# Shaping a nanobody to an Aspergillus EthD domain

How can a few loops cover oily side chains without stranding the polar groups beside them? That is the problem posed by this site on an EthD domain-containing protein from Aspergillus, where helices and loops mix aromatic and aliphatic residues with amides and charges. Burying the hydrocarbon is favorable, but a polar group stripped of water needs a new partner.

Target sequence: MPKDLTFNVHYTDEFSHNFYGDGKKLAGNMREIYHDQNIEFPDDFDSTMTVPPVHFMQVSASDDVDVEKLKAVHVPAGLDVEIHEWHM

The binder is a 122-residue nanobody with three recognition loops, CDR1, CDR2 and CDR3.

Starting sequence: QVQLVETGGGLVQAGGSLRLSCAASGNTSNIYVTGWYRQAPGKQRELVAAINRGGDTGYADSVQGRFTISRDNAKNAVYLQMNSLTPEDTAVYFCNAELVGVGLTPEEAYYWGQGTQVTVSS

Predicted complex (target, then binder):
């Protein structure tokens, strides 16, 4: 059974938001950060209508992906990444 | 297991230019962001410019338009071209590399060079 994950991304400051971008640019940066983790990111991030917006991406990962290992990946300064696993 | 060496610092008159180089060696494959920081006497170390693996760049407001960061992947080197220098740019400039990967401690995620002095005379 594939695992359904949500990646939520927050920026710590305005420089980081501009540096990492949003949408497709943010998705590209996330692929680079998680490049060795055997997951496939969609091409784009969505965002909420909140203030500030929450940037999120839905990812379907293979059953053998270790979610606790994903949560232990060191994320560059300026990004805060939360990973939530959904079970059905 | 990453070593960073800065070169190119020195004394220059106001209005002049310098180019700093940061050469990386060791296990460089996980370097994701390389940056230049500077620290003037009595001040906190501040970010000047950064470049990531994808080529995105960012600059402090105080150097925007005057400094350019670039990367040569074949040489594992990052450069800082500094133009229109003023005495306020006088500082020790440090190269920094930030790695990504599973379970890195701060000591394993961040590497610093020894620094190179830049002095801008009026």
């Amino acid at each position: 059974m594939p695992k359904d994950l949500t990646f939520n991304v927050h920026y710590t400051d305005e420089f980081s938001h501009n540096f990492y971008g949003d949408g497709k640019k943010l998705a590209g940066n996330m692929r680079e950060i998680y490049h060795d983790q055997n997951i496939e990111f969609p091409d784009d991030f969505d965002s909420t209508m909140t203030v500030p917006p929450v940037h999120f991406m839905q990812v379907s990962a293979s059953d053998d992906v270790d979610v606790e290992k994903l949560k232990a990946v060191h994320v560059p300064a300026g990004l805060d990444v939360e990973i939530h696993e959904w079970h059905m | 297991q990453v070593q960073l060496v800065e070169t190119g610092g020195g004394l220059v008159q106001a209005g002049g230019s310098l180019r700093l180089s940061c050469a990386a060696s060791g296990n460089t494959s996980n370097i994701y962001v390389t940056g230049w920081y500077r620290q003037a006497p009595g001040k906190q170390r501040e970010l000047v410019a950064a470049i990531n693996r994808g080529g995105d760049t960012g600059y402090a407001d105080s150097v925007q338009g005057r400094f350019t960061i670039s990367r040569d992947n074949a040489k594992n080197a990052v450069y800082l071209q500094m133009n229109s220098l003023t005495p306020e740019d006088t500082a020790v400039y440090f190269c920094n590399a930030e790695l990504v990967g599973v379970g890195l401690t701060p000591e394993e995620a961040y590497y610093w060079g020894q620094g190179t002095q830049v002095t801008v005379s009026s």

All structures and outcomes here are computed predictions, not laboratory measurements. Residues are numbered sequentially along each chain rather than by an antibody scheme, and edits always refer to the binder. A script chooses the edits and applies them to the best design so far, initially the starting design, which the model cannot place reliably on the target.

## 1. D56K, G58N and G101S

This candidate reverses a charge in CDR2 and gives side chains to two glycines, in CDR2 and CDR3. None of the old residues has dependable contacts. The modelled interface deteriorates, and the edits are dropped. Placement remains uncertain, so no contact can explain the decline.

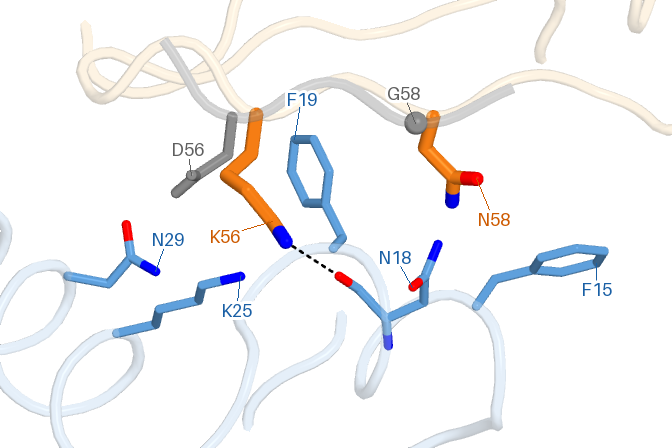
D56K and G58N with target F15, F19, K25 and N29, showing old side chains in gray, new ones in orange and target residues in blue. In every panel, a dashed line is a polar contact in that particular model; a bond that most other predictions lack is treated as absent in the text.

## 2. T57F

A small polar CDR2 residue with no established partner becomes aromatic. The modelled interface is essentially unchanged, and T57 stays. The binder still has no settled position, so extra hydrophobic surface here seems insufficient to anchor it.

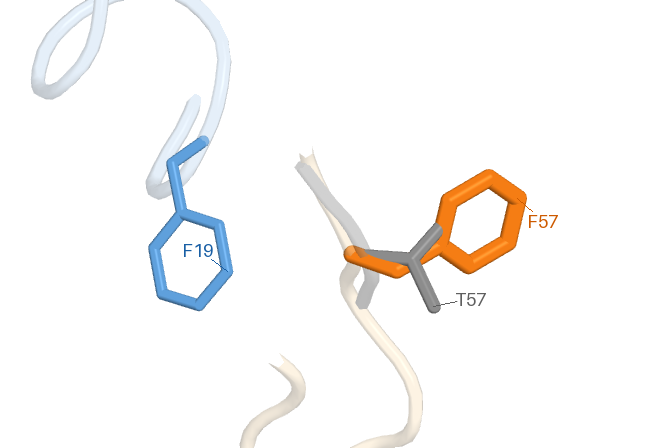
T57F with target F19.

## 3. R53T

Threonine replaces a long, positive CDR2 arginine whose contacts are unresolved. The modelled interface holds about level. The new hydroxyl can serve as a polar partner, and T53 does hydrogen-bond to target E32, but this brings no clear gain. R53 is retained.

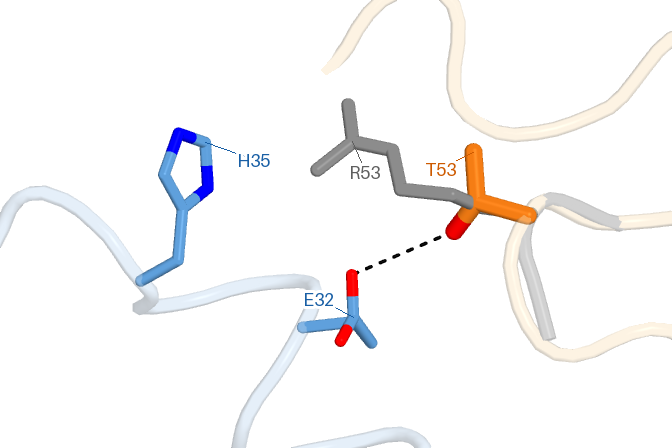
R53T with target E32 and H35.

## 4. V33I

Binder V33 in CDR1, also without reliable contacts, grows by one carbon. This makes little difference to the modelled interface, and valine remains. With the binding geometry still undefined, the result says little about the room available here.

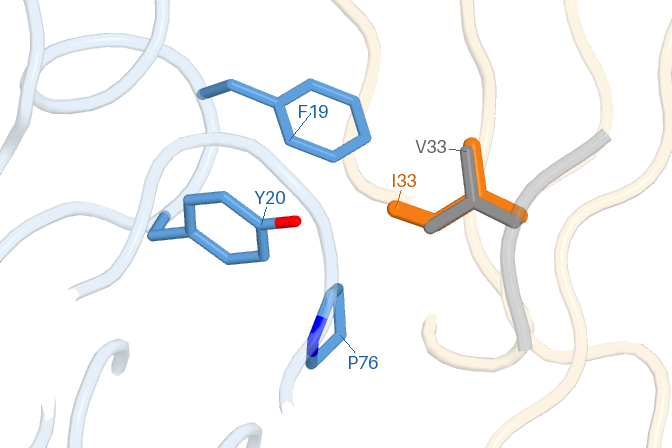
V33I with target F19, Y20 and P76.

## 5. V102Y

In CDR3, a valine with no assignable contacts gives way to tyrosine. The modelled interface improves, making this the best design so far.

The binder now has a credible position. Y102 rests against target K69 and A72 on a helix, while its backbone hydrogen-bonds to target D36 on a loop. The broad ring probably suits the alanine methyl group and the hydrocarbon stem of lysine, helping to hold the backbone beside its partner.

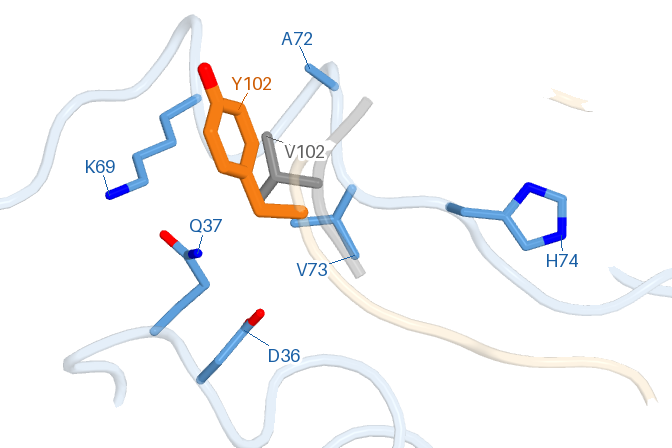
V102Y with target D36, K69 and A72.

## 6. V100A

CDR3 residue V100, which lies against target I33 and P76, is trimmed to alanine. The modelled interface deteriorates, so valine is kept.

A100 still reaches target I33 but loses P76, and a new contact between binder R53 and target E32 does not compensate. Valine's branched side chain likely spans two nonpolar surfaces that a lone methyl cannot bridge.

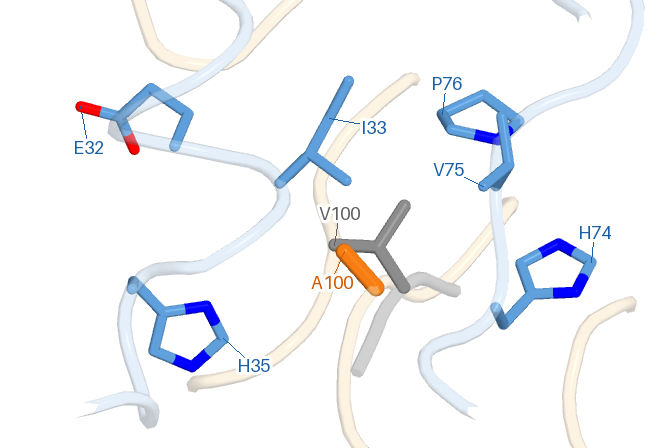
V100A with target I33 and P76.

## 7. Y102W and L104Q

Two CDR3 residues change: Y102, which touches target K69 and A72 and bonds to D36, and L104, which leans on target H74. Together the edits make the modelled interface deteriorate, and neither is adopted.

W102 and Q104 keep the same partners, so the contacts offer no explanation. The larger ring may fit less well, or glutamine may be too polar, but this pairing cannot separate the possibilities.

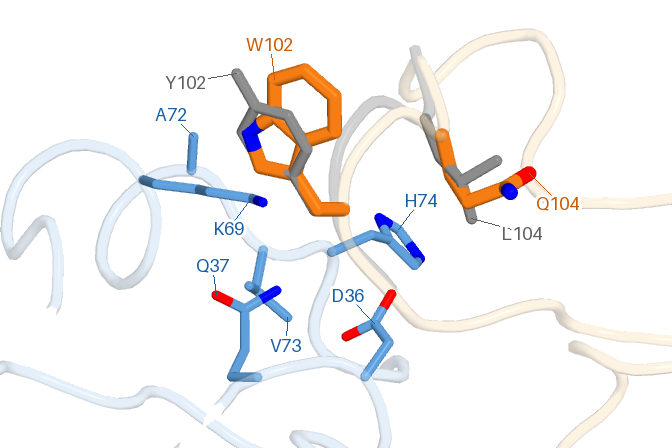
Y102W and L104Q with target D36, K69, A72 and H74.

## 8. Y32P and Y102K

Binder Y32 in CDR1 nestles among target Y20, E32, I33 and P76 and hydrogen-bonds to N29. It becomes proline, while Y102, beside target D36, K69 and A72, becomes lysine. The modelled interface deteriorates sharply, and both edits are discarded.

The binder can no longer be placed with confidence. Proline may distort CDR1, and lysine may be repelled by target K69; either could contribute.

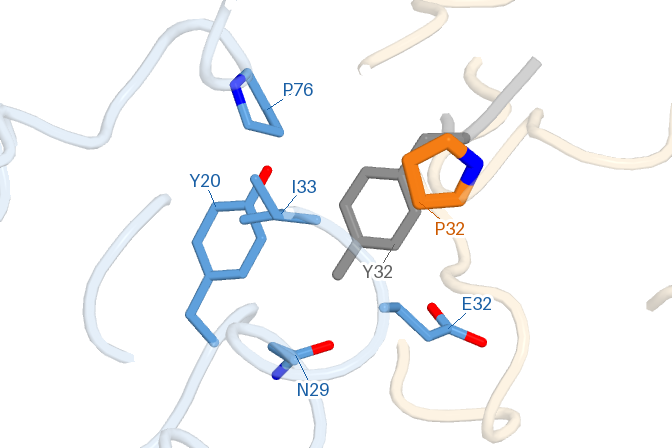
Y32P with target Y20, N29, E32, I33 and P76.

## 9. Y102P

Proline alone now replaces the tyrosine that covers target K69 and A72 and bonds to D36 through its backbone. Again the modelled interface deteriorates, and Y102 stays.

No dependable binding geometry remains. Proline has neither an aromatic face nor a backbone NH to donate, so it plausibly undermines both the packing and the hydrogen bond.

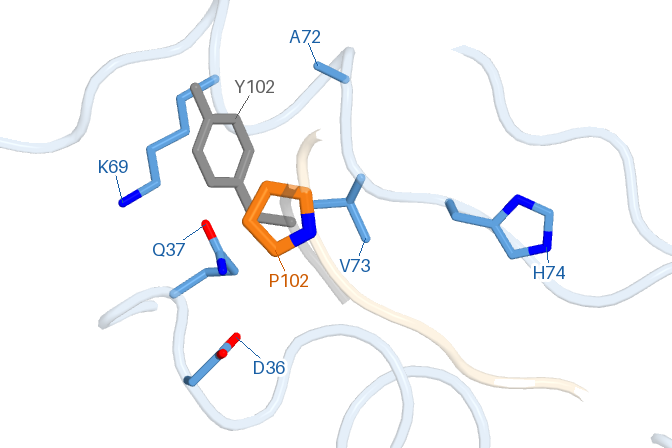
Y102P with target D36, K69 and A72.

## 10. G58N and A109L

G58 in CDR2 only grazes target F15 and F19, and A109 in CDR3 touches target H74. With both enlarged, the modelled interface deteriorates, and the candidate is set aside.

N58 packs against both phenylalanines and L109 keeps H74. Elsewhere, binder R53, D56 and V100 gain contacts with target E32, N29 and V75 respectively, while binder E98, L104 and Y110 lose theirs with H74. Pressing a polar amide against aromatic rings may be costly, although neither edit is isolated.

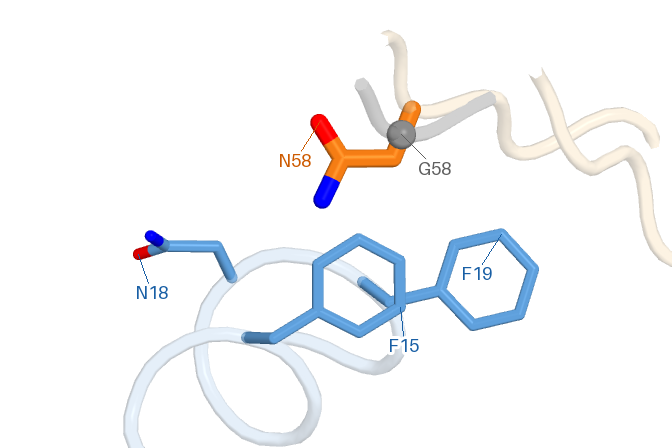
G58N with target F15 and F19.

## 11. D56N and A109W

D56 in CDR2 lies against target K25 and forms a salt bridge with it; A109 touches target H74. They become neutral asparagine and bulky tryptophan. The modelled interface improves greatly, and both edits enter the best design so far.

N56 gives up the salt bridge but packs on target K25 and F19 and hydrogen-bonds to N29. W109 lies against H74, which binder L104 and Y110 no longer touch. A neutral amide may sit more comfortably than a charge beside F19, and tryptophan may cover the histidine ring well. The credit belongs to the pair.

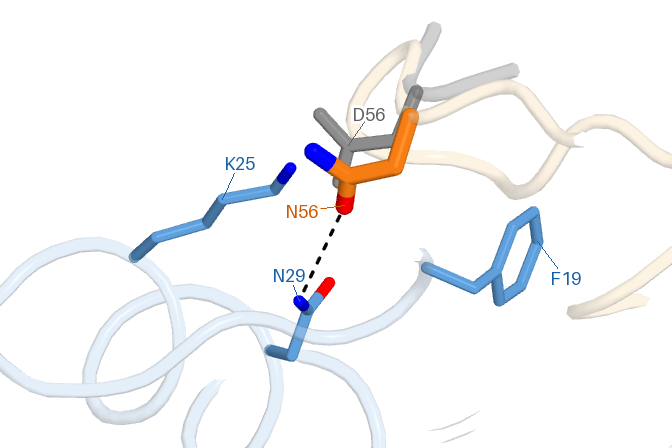
D56N with target F19, K25 and N29.

## 12. Y102H

Histidine offers a smaller, more polar ring in place of Y102, which spans target K69 and A72 and bonds to D36. The result is a modelled interface that deteriorates, so tyrosine remains.

H102 preserves the backbone bond and the K69 contact but misses A72. Reaching both helix residues therefore seems valuable, although the tryptophan candidate suggests that reach may not be everything.

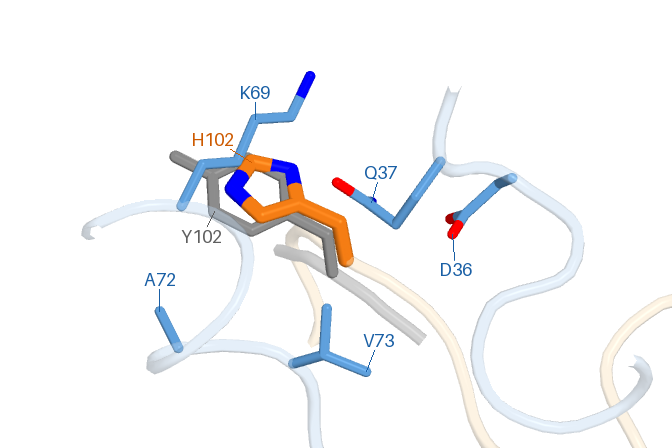
Y102H with target D36, K69 and A72.

## 13. I51Q, E98T and Y102G

I51 in CDR2 just brushes target F19. E98 in CDR3 packs on target P76 and hydrogen-bonds to H74 and the backbone of A77, while Y102 holds target D36, K69 and A72. With all three replaced, the modelled interface deteriorates severely, and none is kept.

Q51 remains marginal, T98 retains only P76, and G102 only the D36 bond. Binder G101 also loses its backbone bond to target H74, although binder Y110 gains packing and a hydrogen bond there. Shortening two side chains probably loosens CDR3's hold.

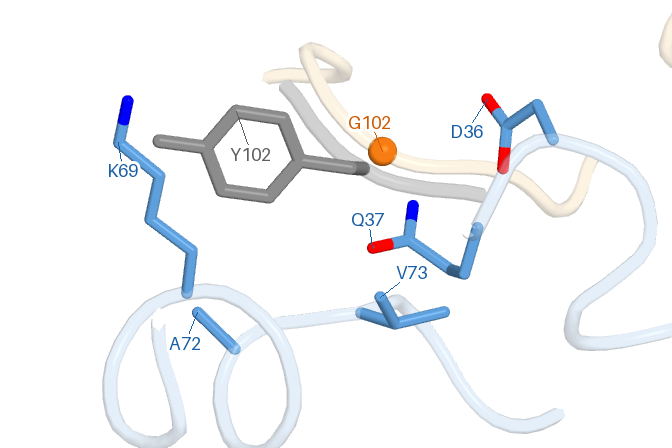
Y102G with target D36, K69 and A72.

## 14. N56W, E98L and G101M

Three hydrophobic residues are introduced. They replace N56, which contacts target F19, K25 and N29; E98, which contacts target H74, P76 and A77; and G101, whose backbone bonds to that of target H74. The modelled interface deteriorates markedly, and the edits are rejected.

The binder's position becomes uncertain. Lost side-chain hydrogen bonds and crowding are both plausible causes, with no way to single out one edit.

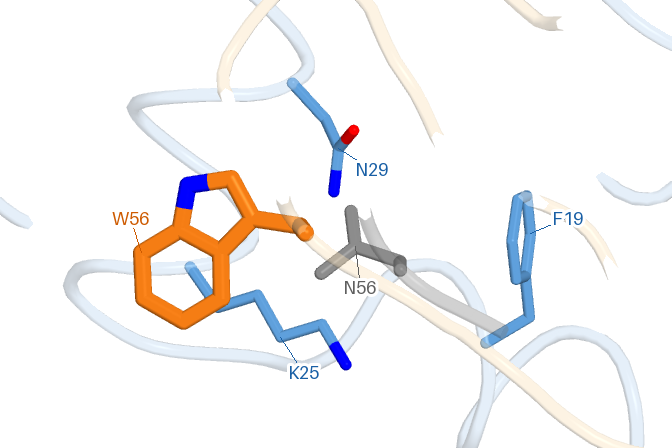
N56W with target F19, K25 and N29.

## 15. N52S, Y59R and G101R

In CDR2, N52 packs on target F19 and hydrogen-bonds to N29, while Y59 skims target F15. G101 pairs with the backbone of target H74. This candidate's modelled interface deteriorates by a wide margin, leaving the best design so far as it was.

S52 keeps F19 but loses N29, and R59 stays peripheral. R101 loses the H74 bond and only glances off target D36. Glycine may permit a close backbone approach that arginine obstructs, though the other edits could share the blame.

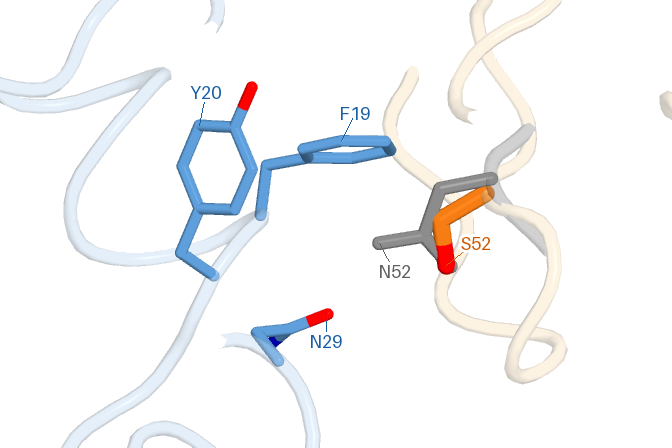
N52S with target F19, Y20 and N29.

## 16. Y32M, A50P and Y59Q

Binder Y32 contacts target Y20, N29, E32, I33 and P76, including a hydrogen bond to N29. In CDR2, A50 touches target F19, and Y59 has only slight contact with F15. The modelled interface improves, and all three edits join the best design so far.

M32 gives up Y20 and the hydrogen bond but keeps the other packing. P50 reaches both F15 and F19, Q59 remains at the fringe, and binder E98 loses its bond to target H74. Proline's nonpolar ring against the phenylalanines is a plausible gain, as is methionine's flexible fit, but neither is tested alone.

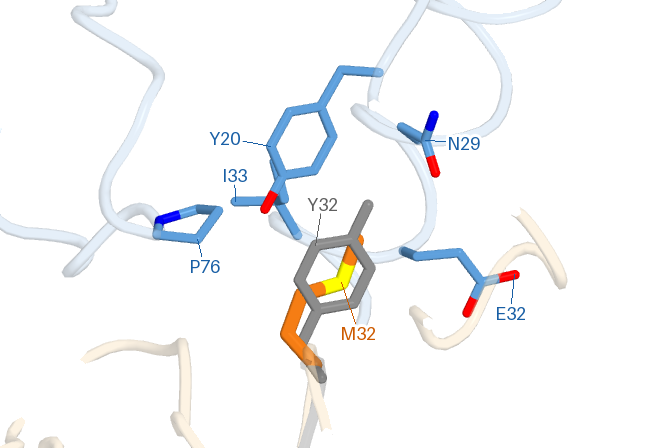
Y32M with target Y20, N29, E32, I33 and P76.

## 17. N52T and Y110F

N52 touches target F19 and bonds to N29, while Y110 in CDR3 scarcely meets target A77. After both edits, the modelled interface is much the same, and they are not carried forward.

T52 exchanges the N29 bond for packing on target Y20, and F110 has no lasting contact. Binder V33 gains target Y20 and E98 recovers its H74 bond, but binder N56 loses F19 and K25. These shifts may roughly cancel.

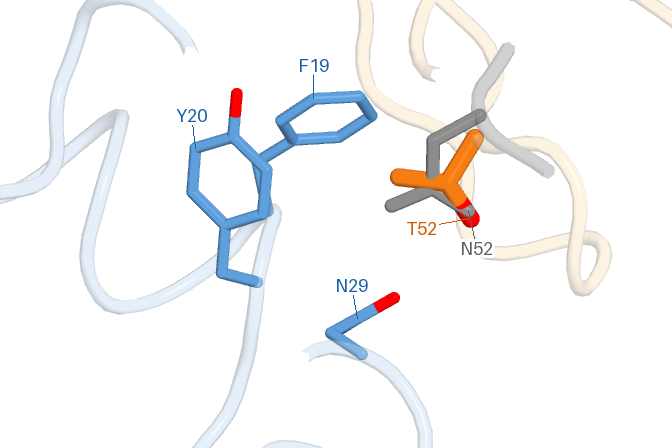
N52T with target F19, Y20 and N29.

## What this target asks of a binder

The best design overall is candidate 16, which combines Y32M, A50P, D56N, Y59Q, V102Y and A109W. Its modelled interface improves greatly on the start and is predicted with confidence.

Final sequence: QVQLVETGGGLVQAGGSLRLSCAASGNTSNIMVTGWYRQAPGKQRELVAPINRGGNTGQADSVQGRFTISRDNAKNAVYLQMNSLTPEDTAVYFCNAELVGYGLTPEEWYYWGQGTQVTVSS

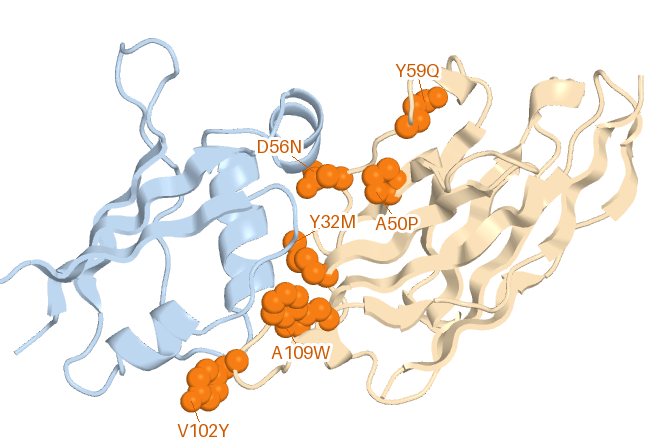
The whole final complex, with the target pale blue, the binder pale orange and side chains that differ from the start as orange spheres.

The predictions favor nonpolar cover for two target patches. Binder V33, P50 and framework L47 meet the aromatic F15–F19 patch, while binder M32 and V100 cover target I33 and P76. Position 100 appears to need more bulk than alanine supplies.

Beside these patches, the favored design uses polar partners. Binder N52 and N56 hydrogen-bond to target N29, N30 bonds to target H35, and R53 forms a salt bridge with target E32. Individual bonds can be negotiable, since those made by binder D56 and Y32 disappear in candidates that improve.

In CDR3, the predictions most clearly favor tyrosine at 102, with its ring on target K69 and A72 and its backbone bonded to D36. With less certainty, because they change only alongside other positions, they favor tryptophan at 109 against target H74, glycine at 101 for backbone pairing with H74, and glutamate at 98 to reach the backbone of target A77.

The predictions argue against trimming V100 or putting proline or histidine at 102, and they advise caution about adding a side chain at 58 or 101. Extra contacts alone do not ensure better predicted binding; each side chain has to suit the surface it covers.